Designing a nanobody against a bacterial growth inhibitor

The site on this target, a bacterial growth inhibitor protein, poses a mixed chemical problem. Leucines and prolines offer nonpolar surface, but they lie among threonines, arginines and exposed backbone. A binder has to cover the greasy parts while replacing the hydrogen bonds that polar groups lose when water leaves. None of these binders has been made or assayed; the structures and outcomes are all computed.

Target sequence: MTSITIYDAGDLVLVAFPHTVGTVATYRPALVIVDNGDSDVLLARVTTQIHQSPYDILISDWRGAGLLAPSVLRLHKLATLEKSLVRRRLGSLQRIDRSSVSEAFGRMLGNW

Starting nanobody: EVQLVESGGGLVQAGGSLRLSCVASGINIGTDTMAWYRQPPGNERDWVATIFGSQLFYADSVKGRFTVSRDNAKNTLYLQMNSLEPEDTATYYCWDYKTYIWGQGTLVTVSS

Modelled complex:
């Protein structure tokens, strides 16, 4: 039986980013925004760098989310990536941080 | 190949001090986010401290007693542990955010 992994909105996943010559891969957490059931997934960037744009969110409960360092969500840094680049699921945003994300997307899309 | 190698663990009496080292090879640690974790016997790994650039973050249980630092010339991350308590007994691990690599660990035993 062959299946495609389905991720839930709010999941944190570890994404591999191979270098241009394919030598040493680096990894980065990302937030699942939506998974429509195909081979791609819409992700928002996660970073340990502090950023101050209106759509950057300091994660209140990064340990509960499965992250290994204090982290920031960059909700305006979106990308669709192949699921083959997703190494594994790290966890899921906790309730307080999900509320912050929902509010920020509401502001982002207010006049859409 | 990227490797992190911890050293400096050992047996120490309560109230004593130890300094752990984590030497990186195959990668320049620079200003990378790095962390110390510890795993007490029979328990899960638990977060101790994170360094990001010049910013330092500590678990409440070690705040004021432990200090994380790095020496870029030696490509080394340090953990200075003072006022050690038996509850600090654990295997201590170094972790690098960019590569998601752990060291092999160094055992710290604090006797009463």

Numbering is sequential along each chain and follows no antibody scheme. At the start, the binder's CDR3 puts W95 against target L68, Y97 against P29 and T48, K98 along T26 and Y27, and Y100 against L14, Y27 and L68. In CDR1, T33 hydrogen-bonds to target T48, while CDR2 covers target T48, Q49 and P70. The framework reaches target V24, W62, R63 and L68.

Round 1. Mutating F to Q at position 57 in CDR2 scores above the starting design. The phenylalanine rests on target P70, whereas the glutamine only grazes I50 and P70. Binder T50 also loses its packing on P70, and binder F52 its packing on target T48. These losses do not explain the gain, but the Q57 variant becomes the running best.

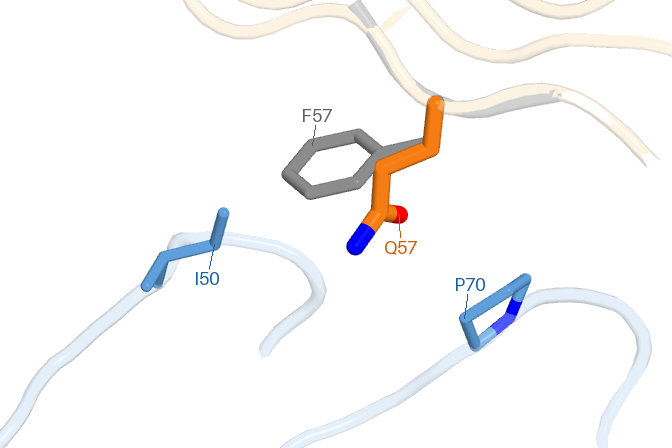
F to Q at position 57 near target I50 and P70, with the old binder laid onto the new pose (old side chain gray, new one orange, target residues blue). The close-ups each come from a single predicted structure, whose polar contacts are dashed; some don't hold up in repeat predictions, and the text doesn't count them.

Round 2. Y to G at position 100 in CDR3 is strongly disfavored by the calculation. The tyrosine lies against target L14, Y27 and L68, and the variant cannot be placed reliably on the target. Glycine probably leaves that hydrophobic patch uncovered, and it may loosen the loop too.

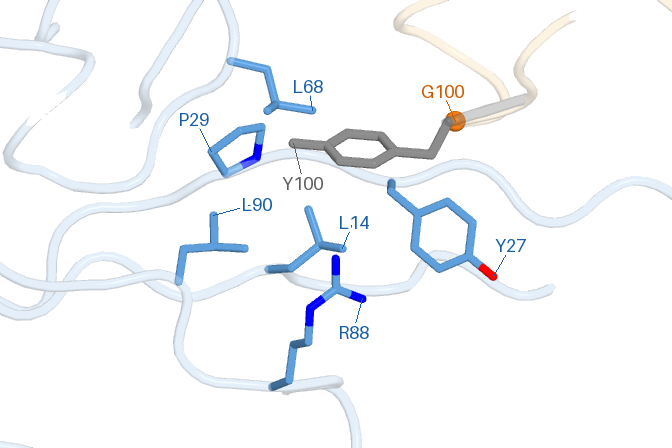
Y to G at position 100, overlaid on the earlier pose, with target L14, Y27, P29 and L68.

Round 3. With Y to E at position 100, predicted affinity is far lower than for the running best. No dependable pose emerges. Target R88 is nearby, but the surface the ring covers is largely nonpolar, so burying a carboxylate there is likely to be costly.

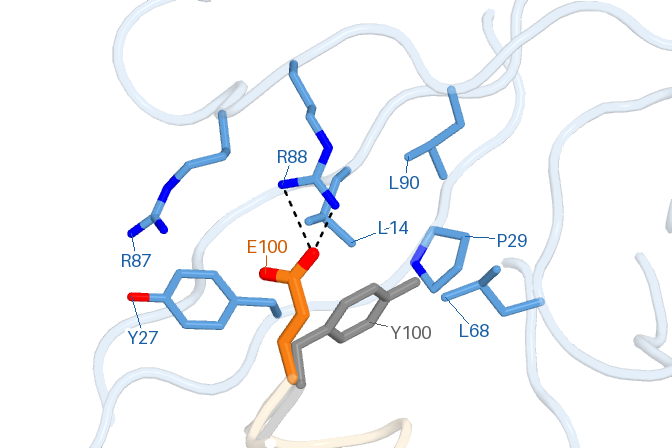
Y to E at position 100 among target L14, Y27, L68, R87 and R88.

Round 4. T to S at position 50 in CDR2 scores about level with the running best. In this background the threonine only brushes target A69, and serine makes no lasting contact, so there seems to be little for the missing methyl group to change. T50 stays.

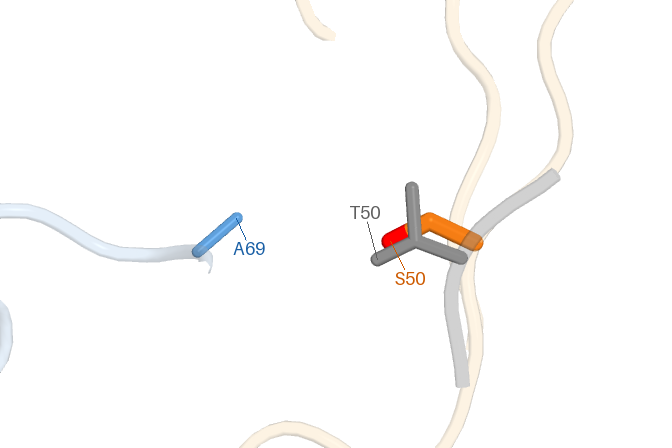
T to S at position 50 beside target A69.

Round 5. Three mutations, N to I at position 28, F to Y at position 52 and Q to F at position 57, together score above the running best. In CDR2, Y52 keeps the packing on target Q49 and adds a hydrogen bond to it. The restored F57 sits on target P70 again, as does binder T50, while binder Q55 loses its packing on target I50. Position 28 in CDR1 makes no steady contact before or after. The hydrogen bond is a plausible contributor, but no mutation is isolated here. All three are carried forward.

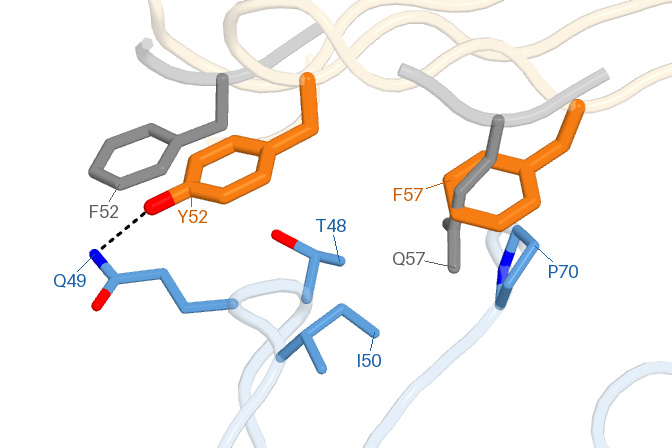
F to Y at position 52 and Q to F at position 57, with target T48, Q49, I50 and P70.

Round 6. T to R at position 33 in CDR1 scores far below the running best. Threonine both hydrogen-bonds to target T48 and nestles against it, and with arginine the binding mode becomes uncertain. A long, charged side chain probably does not fit where a short one sits so closely.

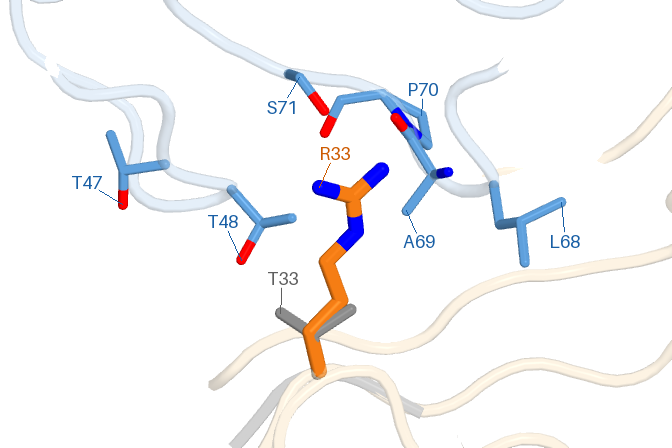
T to R at position 33, overlaid on the earlier pose, with target T47, T48, A69 and P70.

Round 7. Changing Y to Q at position 97 in CDR3 gives much lower predicted affinity. The ring presses on target P29 and T48, while glutamine only skims Y27, T48 and A69. Aromatic faces pair well with proline, and a flexible amide seems a poor substitute.

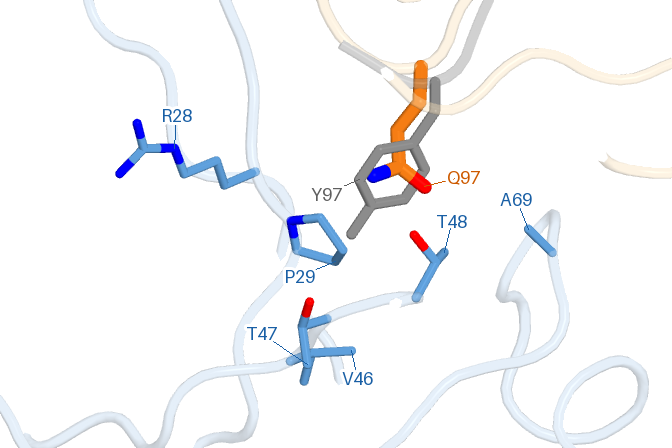
Y to Q at position 97 with target P29, V46, T48 and A69.

Round 8. W to Y at position 95 in CDR3 is heavily disfavored by the calculation. Tryptophan covers target L68, and the tyrosine variant has no trustworthy pose. Being aromatic is apparently not enough, and the size or shape of the indole may be what counts.

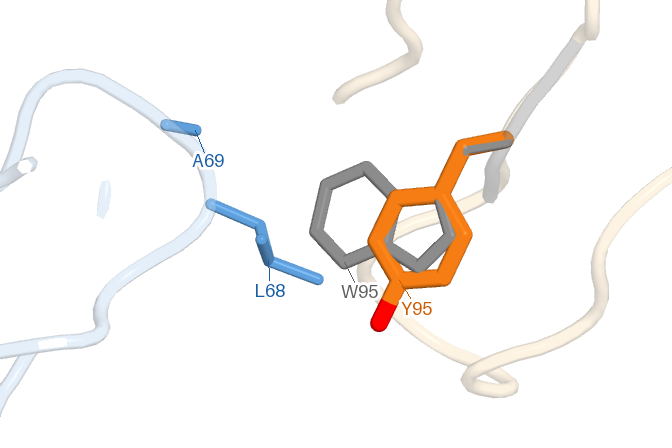
W to Y at position 95, overlaid on the earlier pose, with target L68 and A69.

Round 9. Combining G to L at position 26, K to R at position 98 and Y to G at position 100 scores far below the running best. Beforehand, G26 in CDR1 lightly touches target V24, K98 lies on T26 and pairs its backbone with that of Y27, and Y100 covers L14, Y27, P29 and L68. The variant cannot be placed with confidence. Given round 2, losing the tyrosine could be enough, so the other mutations cannot be judged.

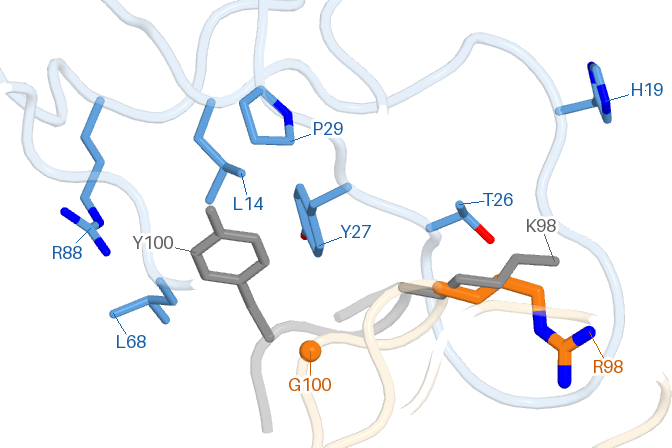
Y to G at position 100 and K to R at position 98, with target L14, T26, Y27, P29 and L68.

Round 10. Q to A at position 55 in CDR2 leaves predicted affinity essentially unchanged. The glutamine now makes only glancing contact with target I50, and alanine makes none that persists. This looks like a peripheral position, and the running best keeps Q55.

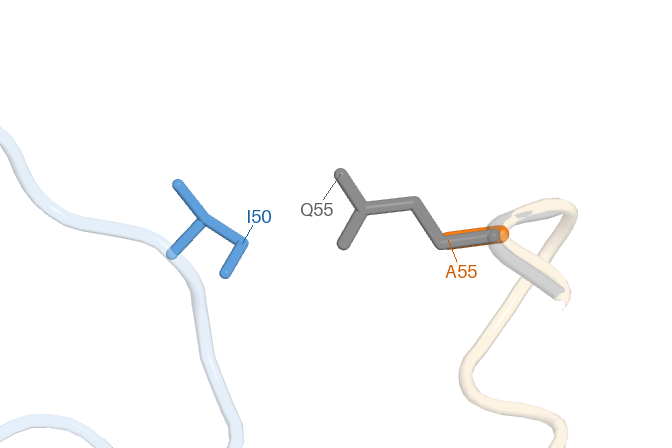
Q to A at position 55 beside target I50.

Round 11. With T to G at position 50, T to N at position 99 and Y to L at position 100, predicted affinity is much lower. In the running best, T50 meets target P70, T99 in CDR3 grazes V24, A25 and Y27, and Y100 fills its hydrophobic patch. No convincing pose remains. Leucine is nonpolar but may lack the reach of a ring, although either of the other mutations could also be responsible.

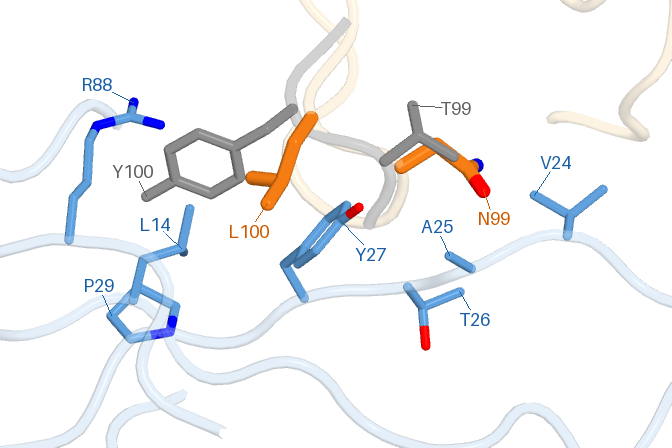
Y to L at position 100 and T to N at position 99, overlaid on the earlier pose, with target L14, V24, A25, Y27 and P29.

Round 12. The set of T to I at position 33, K to E at position 98 and Y to R at position 100 is strongly disfavored by the calculation. It removes the hydroxyl next to target T48, reverses the charge beside T26 and brings a cation to the patch around L14. The pose is unresolved, and any of these changes could be the cause.

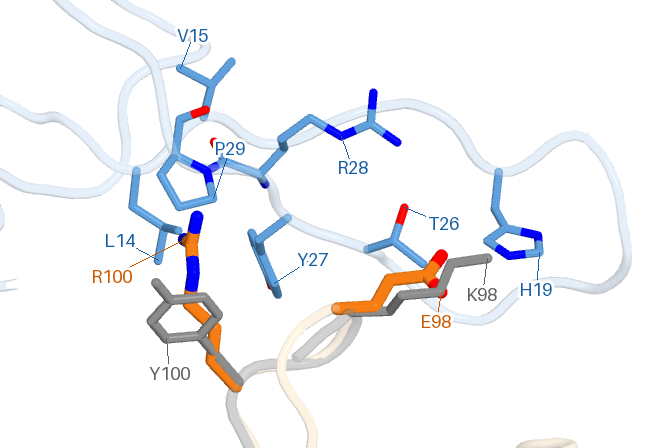
Y to R at position 100 and K to E at position 98, overlaid on the earlier pose, with target L14, T26, Y27, R28 and P29.

Round 13. T to S at position 33, Y to W at position 52 and K to N at position 98 jointly score far below the running best. The old residues engage target T48, Q49 and the T26–Y27 stretch, respectively, but the new contacts cannot be modelled reliably. Serine and asparagine offer less packing surface and tryptophan adds bulk, though their effects cannot be separated.

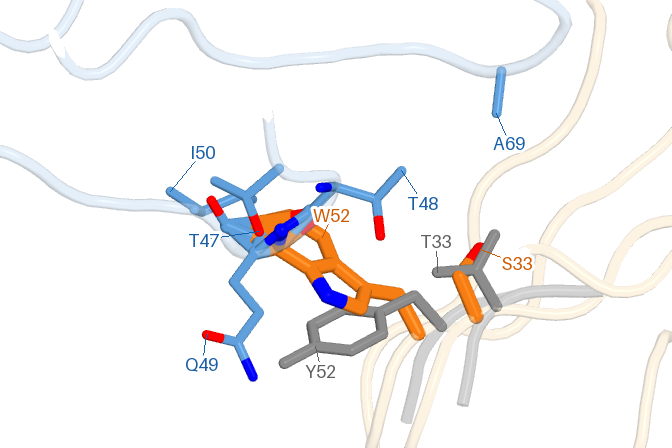
Y to W at position 52 and T to S at position 33, with target T47, T48, Q49 and I50.

Round 14. For K to G at position 98, predicted affinity is far lower. The backbone hydrogen bond to target Y27 survives, and binder D32 gains a salt bridge with target R28, but the packing on target T26 disappears. This suggests that the lysine's long side chain matters, or that glycine makes CDR3 too mobile. The new ion pair does not make up the difference.

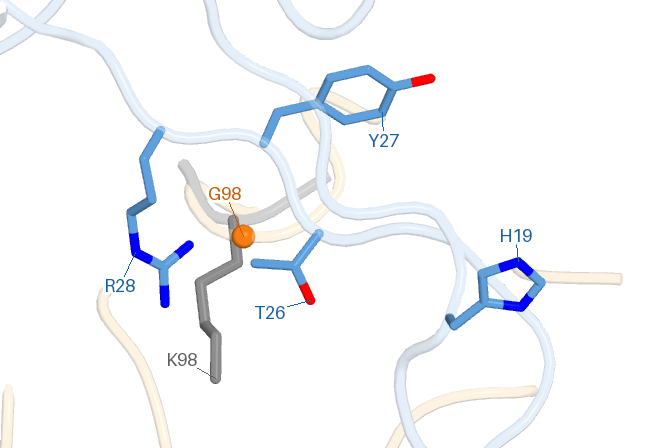
K to G at position 98 with target H19, T26, Y27 and R28.

Round 15. A variant with T to Y at position 33, F to W at position 57 and Y to I at position 100 scores far below the running best. Larger side chains replace those touching target T48 and P70, and a branched one replaces the ring on L14, Y27, P29 and L68. Crowding and lost coverage are both plausible, but with no reliable pose the cause stays open.

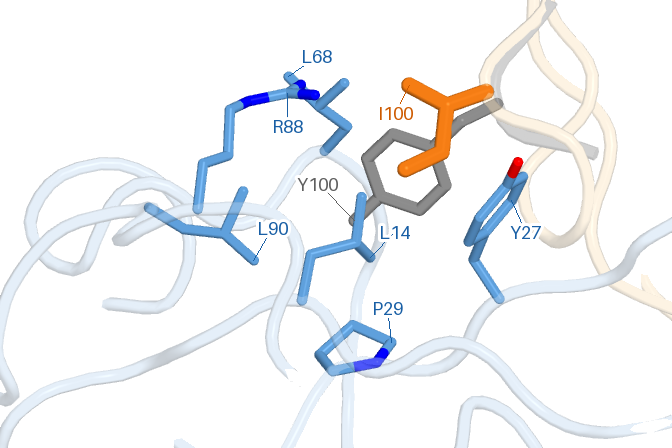
Y to I at position 100, overlaid on the earlier pose, with target L14, Y27, P29 and L68.

Round 16. Y to S at position 52 is favored by the calculation and becomes the running best. The tyrosine's packing and hydrogen bond with target Q49 give way to a hydrogen bond from serine to the backbone of target T48. Binder W47 also stops packing on target P70. A short hydroxyl bonded to the main chain may hold this target loop more precisely than a ring against a flexible glutamine.

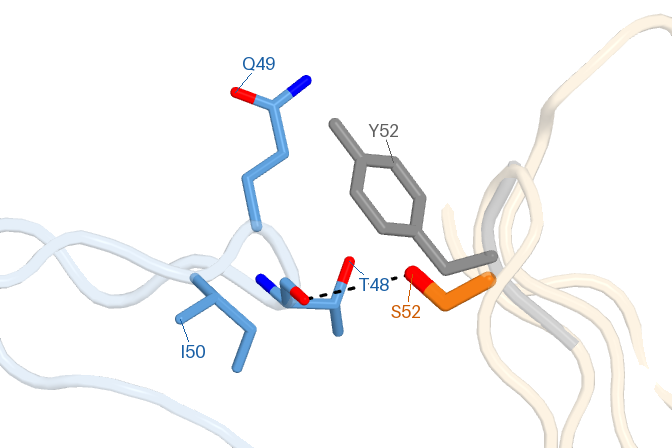
Y to S at position 52 with target T48, Q49 and I50.

The round 16 design is the best overall, scoring far above the start with a confidently modelled interface. Its net mutations are N to I at position 28 and F to S at position 52, since position 57 returns to phenylalanine.

Final nanobody: EVQLVESGGGLVQAGGSLRLSCVASGIIIGTDTMAWYRQPPGNERDWVATISGSQLFYADSVKGRFTVSRDNAKNTLYLQMNSLEPEDTATYYCWDYKTYIWGQGTLVTVSS

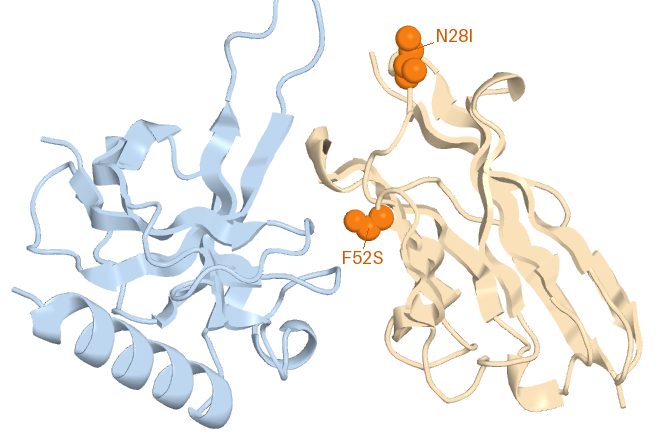
The final complex, with the target pale blue, the binder pale orange and the side chains that differ from the start as orange spheres.

Against this target, the predictions favor an aromatic CDR3: W95 on target L68, Y97 on P29 and T48, and Y100 across L14, Y27, P29 and L68. They prefer lysine to glycine at binder position 98, where a long side chain lies on target T26 while the backbone pairs with Y27. Around target T48 they favor the small hydroxyl side chains of binder T33 and S52.

Binder T50 and F57 cover target P70 but seem more tolerant, since in earlier backgrounds serine at 50 is neutral and glutamine at 57 is favored. Position 55 accepts alanine, and I28 is never assessed alone. The framework contacts also go unprobed: binder V2 on target V24, Y37 on L68 with a hydrogen bond to its backbone, D46 in a salt bridge with R63, and W47 on W62 and R63.

The predictions argue against glycine or glutamate at position 100, glycine at 98, glutamine at 97, tyrosine at 95 and arginine at 33. Overall, they favor keeping broad rings over the target's leucines and prolines, with short hydrogen-bonding side chains beside its T48 loop.